Mutating a minibinder against a Tat pathway signal sequence domain protein

The target was a Tat pathway signal sequence domain protein from Micromonosporaceae, or possibly one domain of it.

Target sequence: MTIDLSGPPPSGPPGFSRRHLLVSAACGLAGGVAGTWAVIRFRVPGPPDVDAATVAAVEAARVTERFVDLPTPGPSATVIVGRSGRCTVTVGATIVYGSSTDDVLSQGGAVAFELTGANARPPSLAGAGRSFLSVSGVEHPYTVTQSFTATTVIDGLRPGRTTFTAKYRADGNAPVPVFFSHRTIHVSTLGSR

Starting minibinder: MIRRRITIDTFLVAPDGSATLASRTTVEFLSDGPVRIPLTQSFGRPPDVVEIRVRVTDERDEA

This is the structural model for those sequences.
């Protein structure tokens, strides 16, 4: 199917949707955006003082001793750490799990973050978010859904470009997986520069 | 049989009295007796004050 877009100016094209405008702007801006983008990027340098990311995918995790990636890596956030050497980091996730037994089972999950770039730090429980519970007294299947966030201030950082990557751990003694979704990270620098 | 939903909201309370929802835990199950749900959480920094709100919603199964 061939569409001629070089034709007359439309006064209200019925086949021209907002989605077609966005696609046409993106395609037309590929050449123009290179020029315009270069000028904008030159005047507004580098990663921002704030960055955030989300991974929506539902992914299973098993109990581990270490914080690990899930099949979809991240989320990650990159900022330029200033002279204060301090950042606020917020991580979060939704976890779902359950059991079909009446045994007392303890399950949950944890989210931490790893630093790479100008600062290198492994993930740790310090500054991590964790939610963990036991359910007893039920004889039938149960489902637990938990959404949680954790916010901490990390300090002692060298100034420079630093990437914060969320890492995960399923906790507990249950033989079933913990499903993670809506995994988030938000990082902001503290103080000027 | 009773379909029961227990919602546990955990708020972190700042010194100025403002509260931020840090966690929502929902447990759904069928039960006809008492249930225990010990919950352990951490939210990065130790909070000064935590407020916990618990809601229980019951629906009777139509027989």
């Amino acid at each position: 199917m061939t569409i001629d877009l070089s034709g007359p100016p439309p006064s209200g094209p019925p086949g021209f949707s907002r989605r077609h405008l966005l696609v046409s702007a993106a395609c037309g801006l590929a050449g123009g955006v290179a020029g315009t983008w270069a000028v904008i990027r030159f005047r507004v340098p580098g990663p921002p003082d704030v960055d955030a990311a989300t991974v929506a995918a539902v992914e299973a995790a098993r109990v581990t001793e270490r914080f690990v990636d899930l099949p979809t890596p991240g989320p990650s956030a990159t900022v330029i750490v200033g002279r204060s050497g301090r950042c606020t980091v917020t991580v979060g996730a939704t976890i779902v799990y359950g059991s079909s037994t009446d045994d007392v089972l303890s399950q949950g999950g944890a989210v931490a973050f790893e630093l790479t770039g100008a600062n290198a730090r492994p993930p740790s429980l310090a500054g991590a978010g964790r939610s963990f519970l036991s359910v007893s007294g039920v004889e039938h299947p149960y489902t637990v859904t938990q959404s949680f966030t954790a916010t901490t201030v990390i300090d002692g950082l060298r100034p420079g470009r630093t990437t914060f990557t969320a890492k995960y751990r399923a906790d507990g003694n249950a033989p079933v997986p913990v499903f993670f979704s809506h995994r988030t990270i938000h990082v902001s620098t503290l103080g000027s520069r | 049989m009773i379909r029961r939903r227990i919602t546990i909201d955990t708020f972190l309370v700042a010194p100025d009295g403002s509260a931020t929802l840090a966690s929502r835990t929902t447990v759904e199950f069928l039960s006809d007796g008492p249930v225990r749900i010990p919950l352990t959480q951490s939210f990065g920094r130790p909070p000064d004050v935590v407020e916990i709100r618990v809601r229980v919603t019951d629906e009777r199964d139509e027989a």

Nothing was tested at the bench; all structures and effects on binding were predicted by a model.

The first mutant put lysine in place of both Gln41 and Arg45 of the binder, and it was predicted to destabilize the complex severely. Gln41 had rested against target Ser131 and hydrogen-bonded to it, while Arg45 had made a backbone hydrogen bond with target Thr151 and leaned on Thr152. The mutant could not be placed reliably, so there were no new contacts to show which lysine mattered. The starting design remained the baseline.

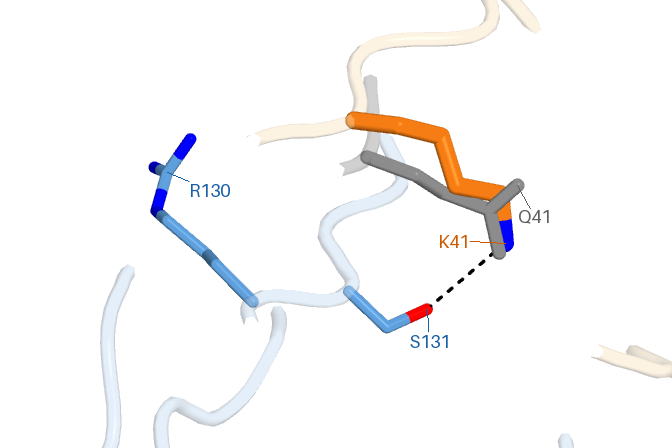
Lysine (orange) in place of binder Gln41 (gray), with target Arg130 and Ser131 in blue. Only one of the repeated predictions is pictured each time, with dashes for its possible hydrogen bonds; the text follows the consensus of the predictions, so the two can differ.

Threonine in place of Ala22, with alanine in place of Pro38, was computed to be about neutral. Thr22 kept the backbone pairing with target Thr149 and added side-chain hydrogen bonds to it. Ala38 stayed paired with target Ser134 but lost the proline's packing there. The binder shifted, and the gain and loss may have cancelled. Neither mutation was kept.

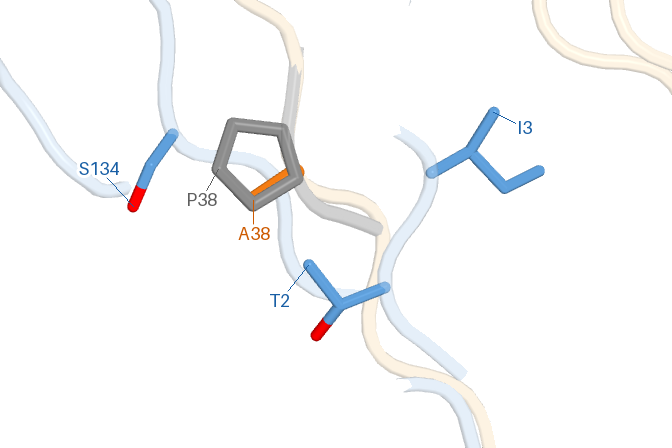
Alanine in place of Pro38 near target Thr2, Ile3 and Ser134, with the old binder laid onto the new pose.

Tyrosine in place of both Arg36 and Gly44 was expected to reduce affinity. Position 36 switched its backbone partner from target Ser136 to Val138, and Tyr44 only grazed target Arg130, whereas glycine had bonded to the backbone of Ala128. Binder Ser23 and Phe43 also lost their hydrogen bonds to target Ser147 and Thr151, respectively. Glycine allows backbone angles that other residues resist, so its loop may have had trouble accommodating tyrosine. The baseline stood.

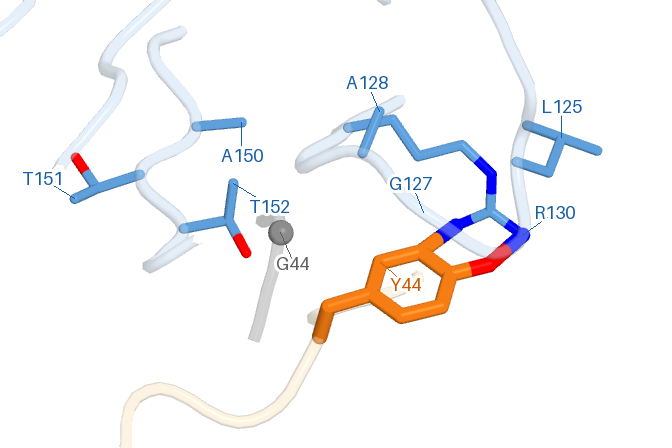
Tyrosine in place of Gly44, among target residues including Ala128, Arg130 and Thr151.

With isoleucine in place of Thr26 and glutamate in place of Pro38, the next mutant was computed to be favorable, and it became the baseline. The pose shifted, but the two positions kept their backbone bonds to target Thr145 and Ser134, and the proline's packing disappeared. These contacts did not explain the gain. Glutamate generally suits a strand better than proline, yet so does alanine, which had brought no net benefit alongside Thr22.

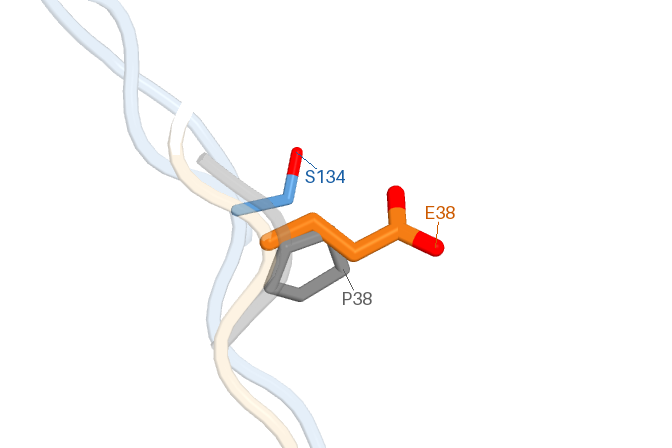
Glutamate in place of Pro38, beside target Ser134.

Glutamate in place of both Ala19 and Thr40 was expected to enhance affinity. Glu40 retained the backbone pairing with target Phe132 and added a salt bridge to target Arg130. As the binder moved, its Arg45 backbone gained a hydrogen bond to target Thr152, and its Pro47 settled against target Val153. Position 19 had no lasting contact before or after, so the new charge pair was the likelier contributor, though it was not tested alone. Both mutations were carried forward.

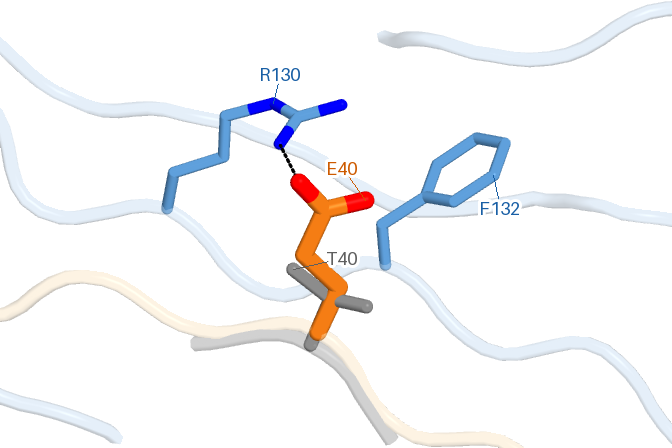
Glutamate in place of Thr40, with target Arg130 and Phe132.

Next came isoleucine in place of Glu28 and leucine in place of Phe29, which were predicted to leave the complex about as stable as before. Position 28 still paired with the backbone of target Thr143. Phe29 had lain against target Val138 and Tyr142, whereas leucine packed only against Val138, suggesting that the aromatic contact was dispensable. The baseline did not change.

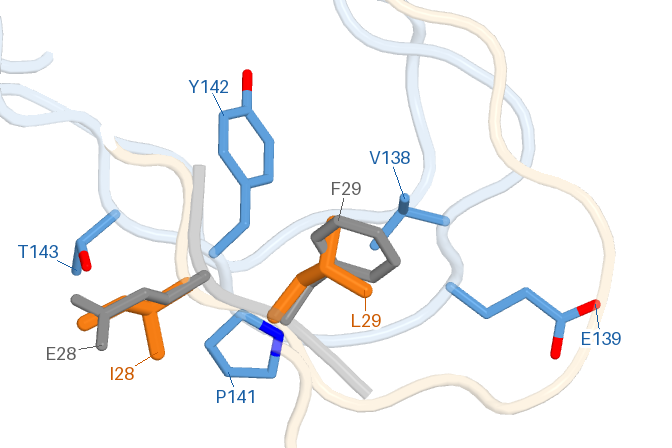
Leucine in place of Phe29 and isoleucine in place of Glu28, near target Val138, Tyr142 and Thr143.

A mutant with glutamine in place of Arg36 and leucine in place of Glu40 was expected to hurt binding. The backbone bonds to target Ser136 and Phe132 survived, but uncharged leucine could not keep the salt bridge to target Arg130. That fitted the idea that an acid was useful at position 40, although losing Arg36 may also have contributed. The mutant was dropped.

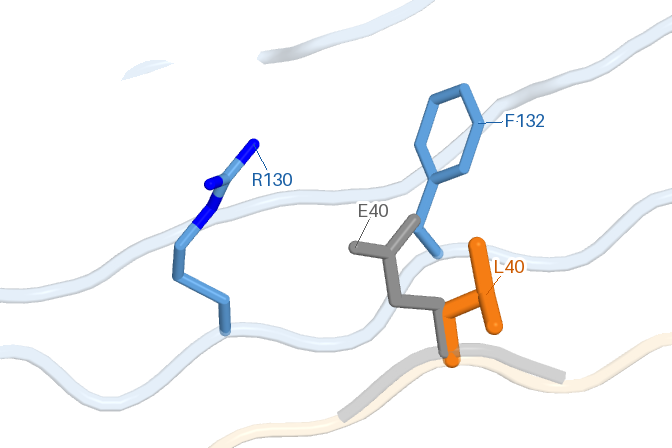
Leucine in place of Glu40, with target Arg130 and Phe132.

Alanine in place of Phe29, together with asparagine in place of Arg45, was predicted to stabilize the complex. Ala29 kept contact with target Val138 and gave up Tyr142. Asn45 lost the arginine's contacts with target Ala126 but preserved its backbone's bonds to Thr151 and Thr152. In the shifted pose, binder Met1 and Leu30 came against target Glu139, and binder Ser31 against target Val138. Removing the bulky ring may have let this end of the strand sit closer to the target loop, but neither mutation was isolated. Both entered the baseline.

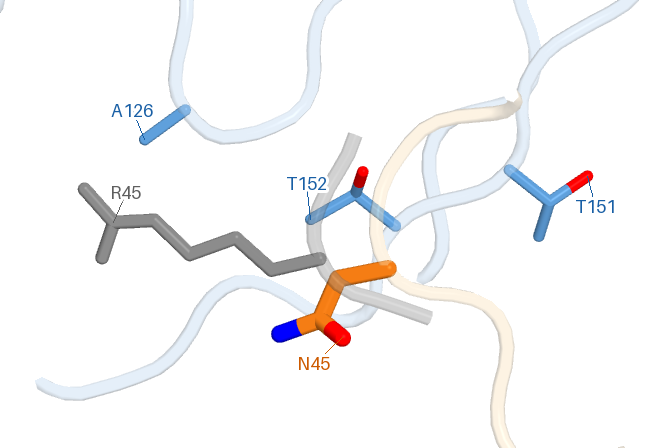
Asparagine in place of Arg45, with target Ala126, Thr151 and Thr152.

The combination of asparagine in place of Pro34 and glutamine in place of Arg55 was computed to be highly unfavorable. Pro34 had only brushed target Ser136 and Gly137, Arg55 had made no consistent contact, and the mutant had no trustworthy binding pose. Contacts therefore offered little explanation; perhaps the rigid proline had helped shape its loop. The baseline was retained.

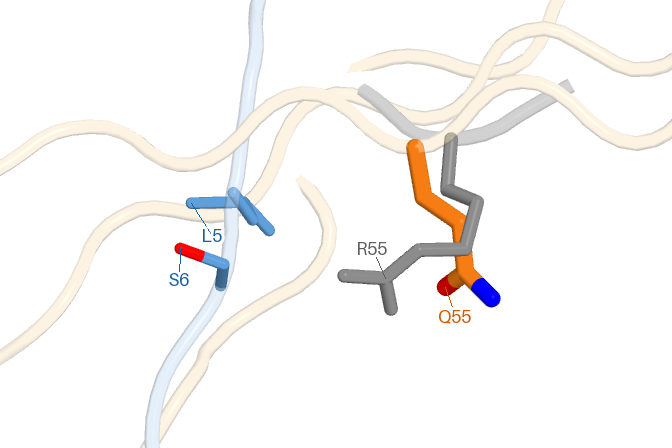
Glutamine in place of Arg55, with target Leu5 and Ser6 and the mutant laid onto the earlier design's pose.

Asparagine in place of Arg36 and serine in place of Pro46 were expected to reduce affinity sharply, and were not kept. Asn36 added a side-chain hydrogen bond to target Ser136, and binder Asn45 gained a backbone bond with target Val153. However, Ser46 hardly reached target Thr151, where proline had packed, and binder Leu39 lost a backbone bond it had by then formed with target Met1. The new hydrogen bonds apparently could not make up for losing the arginine, the proline or both.

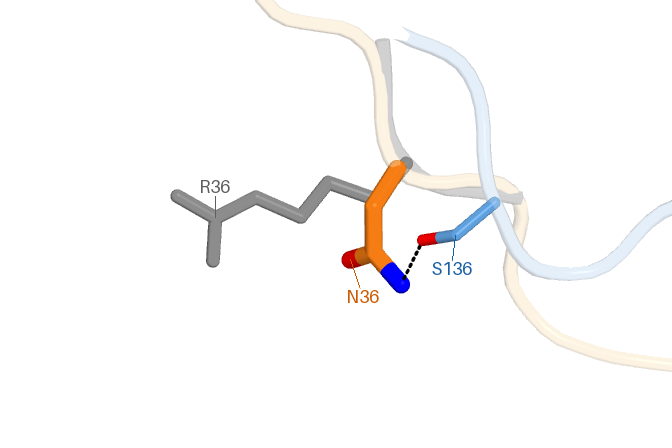
Asparagine in place of Arg36, beside target Ser136.

Threonine in place of Arg36, paired with tyrosine in place of Glu51, was computed to be unfavorable. Thr36 held the backbone bond with target Ser136, and neither residue at position 51 engaged the target steadily. The cost may have been indirect, since the binder shifted and lost both the Leu39 bond to target Met1 and the Pro46 packing against target Thr151. This pair was discarded.

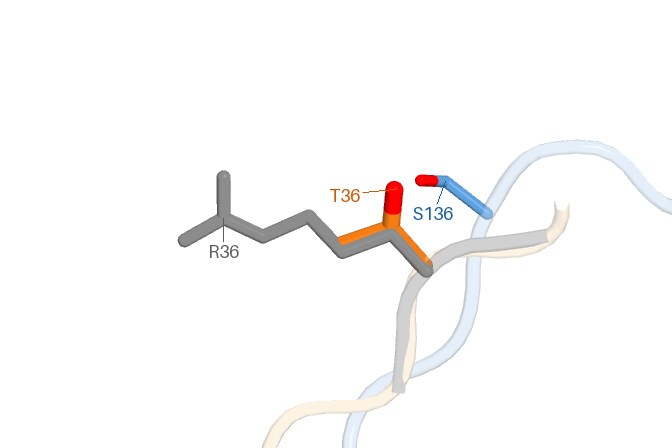
Threonine in place of Arg36, beside target Ser136.

Putting glutamine in place of Glu19 and serine in place of Leu30 was predicted to destabilize the complex. Position 19 still had no lasting contact. Ser30 kept the backbone bond with target Glu139 but lost leucine's packing there, and binder Asp32 ended up near that same glutamate. Poorer packing and repulsion between the acids were plausible causes. Binder Ser31 also left target Val138, Leu39 lost its bond to target Met1, and Asn45 traded its hydrogen bond to target Thr152 for packing. The baseline stayed as it was.

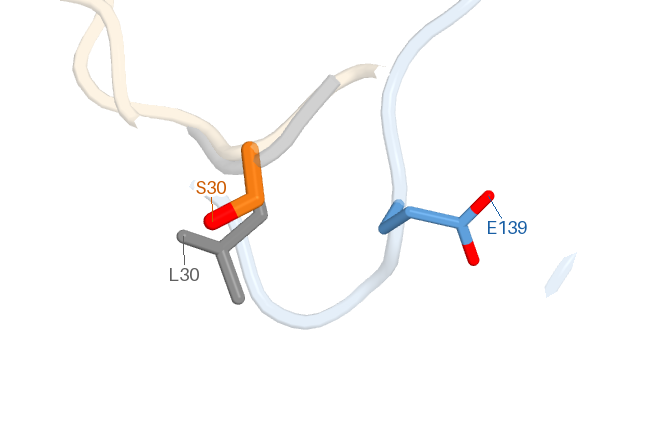
Serine in place of Leu30, beside target Glu139.

Proline in place of Gly17, with alanine in place of Glu19, was expected to hurt binding badly. Neither position touched the target consistently in either design, so direct contacts gave no explanation. Proline restricts the backbone and lacks an amide hydrogen, and it may have distorted the strand. Binder Ser31, Leu39 and Asn45 lost the same contacts as in the previous mutant, although Ser42 and Asn45 found new hydrogen bonds to target Ala128 and Val153, respectively. Neither mutation went forward.

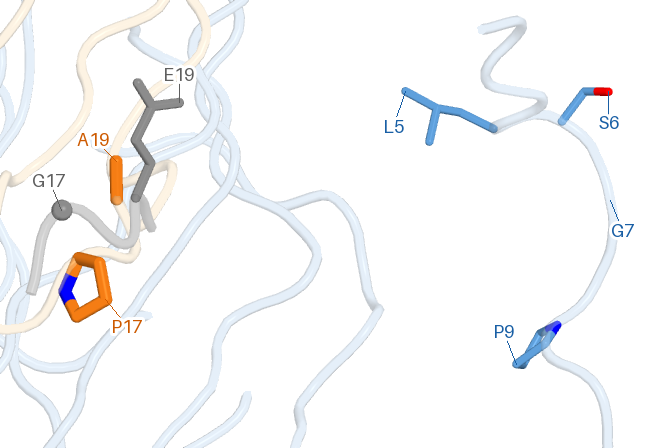
Alanine in place of Glu19 and proline in place of Gly17, with target Leu5, Ser6, Gly7 and Pro9.

For valine in place of Glu28 and isoleucine in place of Gln41, the prediction was a strongly destabilized complex. Val28 kept its backbone pairing with target Thr143. Ile41 could not reproduce glutamine's hydrogen bond to target Ser131 and only skimmed that residue and Arg130, while binder Leu39, Asn45 and Pro46 also lost contacts. Because the similar isoleucine had been tolerated at position 28 earlier, losing Gln41 seemed the likelier cause. The mutant was set aside.

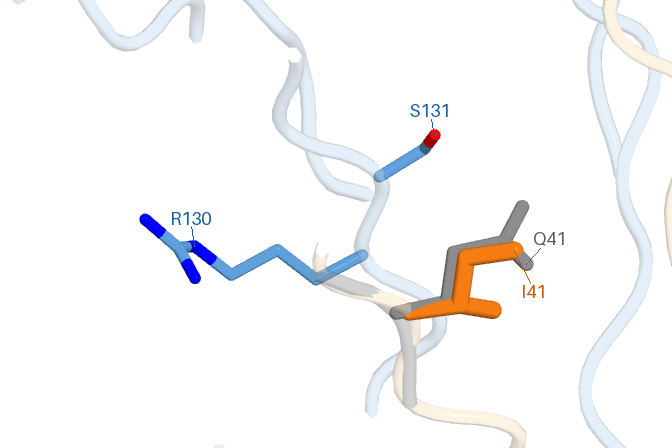
Isoleucine in place of Gln41, with target Arg130 and Ser131.

Valine in place of Ile26 and threonine in place of Ser42 were expected to make little difference to affinity. Both were conservative mutations and kept their backbone pairing, with target Thr145 and Arg130 respectively. Thr42 added hydrogen bonds to the backbone of target Ala128 and Arg130. Binder Leu39 lost its bond to target Met1 here too, so that loss alone probably did not explain the earlier setbacks. The baseline was unchanged.

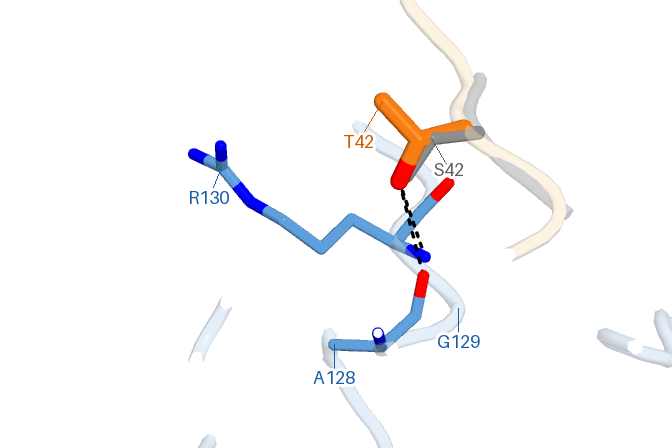
Threonine in place of Ser42, with target Ala128, Gly129 and Arg130.

The best design overall was therefore the eighth mutant, carrying Glu19, Ile26, Ala29, Glu38, Glu40 and Asn45. It was computed to be far more favorable than the start, and its interface was modelled with confidence.

Final minibinder: MIRRRITIDTFLVAPDGSETLASRTIVEALSDGPVRIELEQSFGNPPDVVEIRVRVTDERDEA

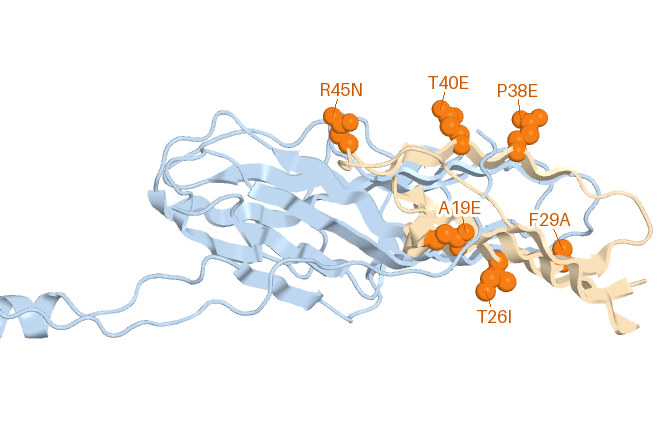
The whole final complex, with the target in pale blue, the binder in pale orange and the side chains that differ from the start as orange spheres.

Taken together, the predictions favored a binder that paired two strands with the target's strands. Binder positions 22, 24, 26 and 28 followed the target backbone from Thr149 to Thr143, and positions 36, 38, 40 and 42 followed it from Ser136 to Arg130. Between these positions, nonpolar side chains met nonpolar ones, with Val27 on target Val144 and Ile37 and Leu39 on target Leu133. Polar Ser23, Thr25 and Gln41 hydrogen-bonded to target Ser147, Gln146 and Ser131, respectively.

Since mutations always came in pairs, individual preferences remained inferences. The predictions favored an acid at binder position 40 facing target Arg130, glutamine at 41, leucine at 30 against target Glu139, and prolines at 46 and 47 against target Thr151 and Val153. Alanine sufficed at 29, asparagine at 45, and either isoleucine or valine at 26. Every mutant that removed Arg36 or Glu19 was computed to be unfavorable, although neither side chain had a clear partner. The predictions also argued against bringing an acid close to target Glu139, and against replacing binder Gly17, Pro34, Gly44 or Pro46, which may have set the backbone shape that the strand pairing needed.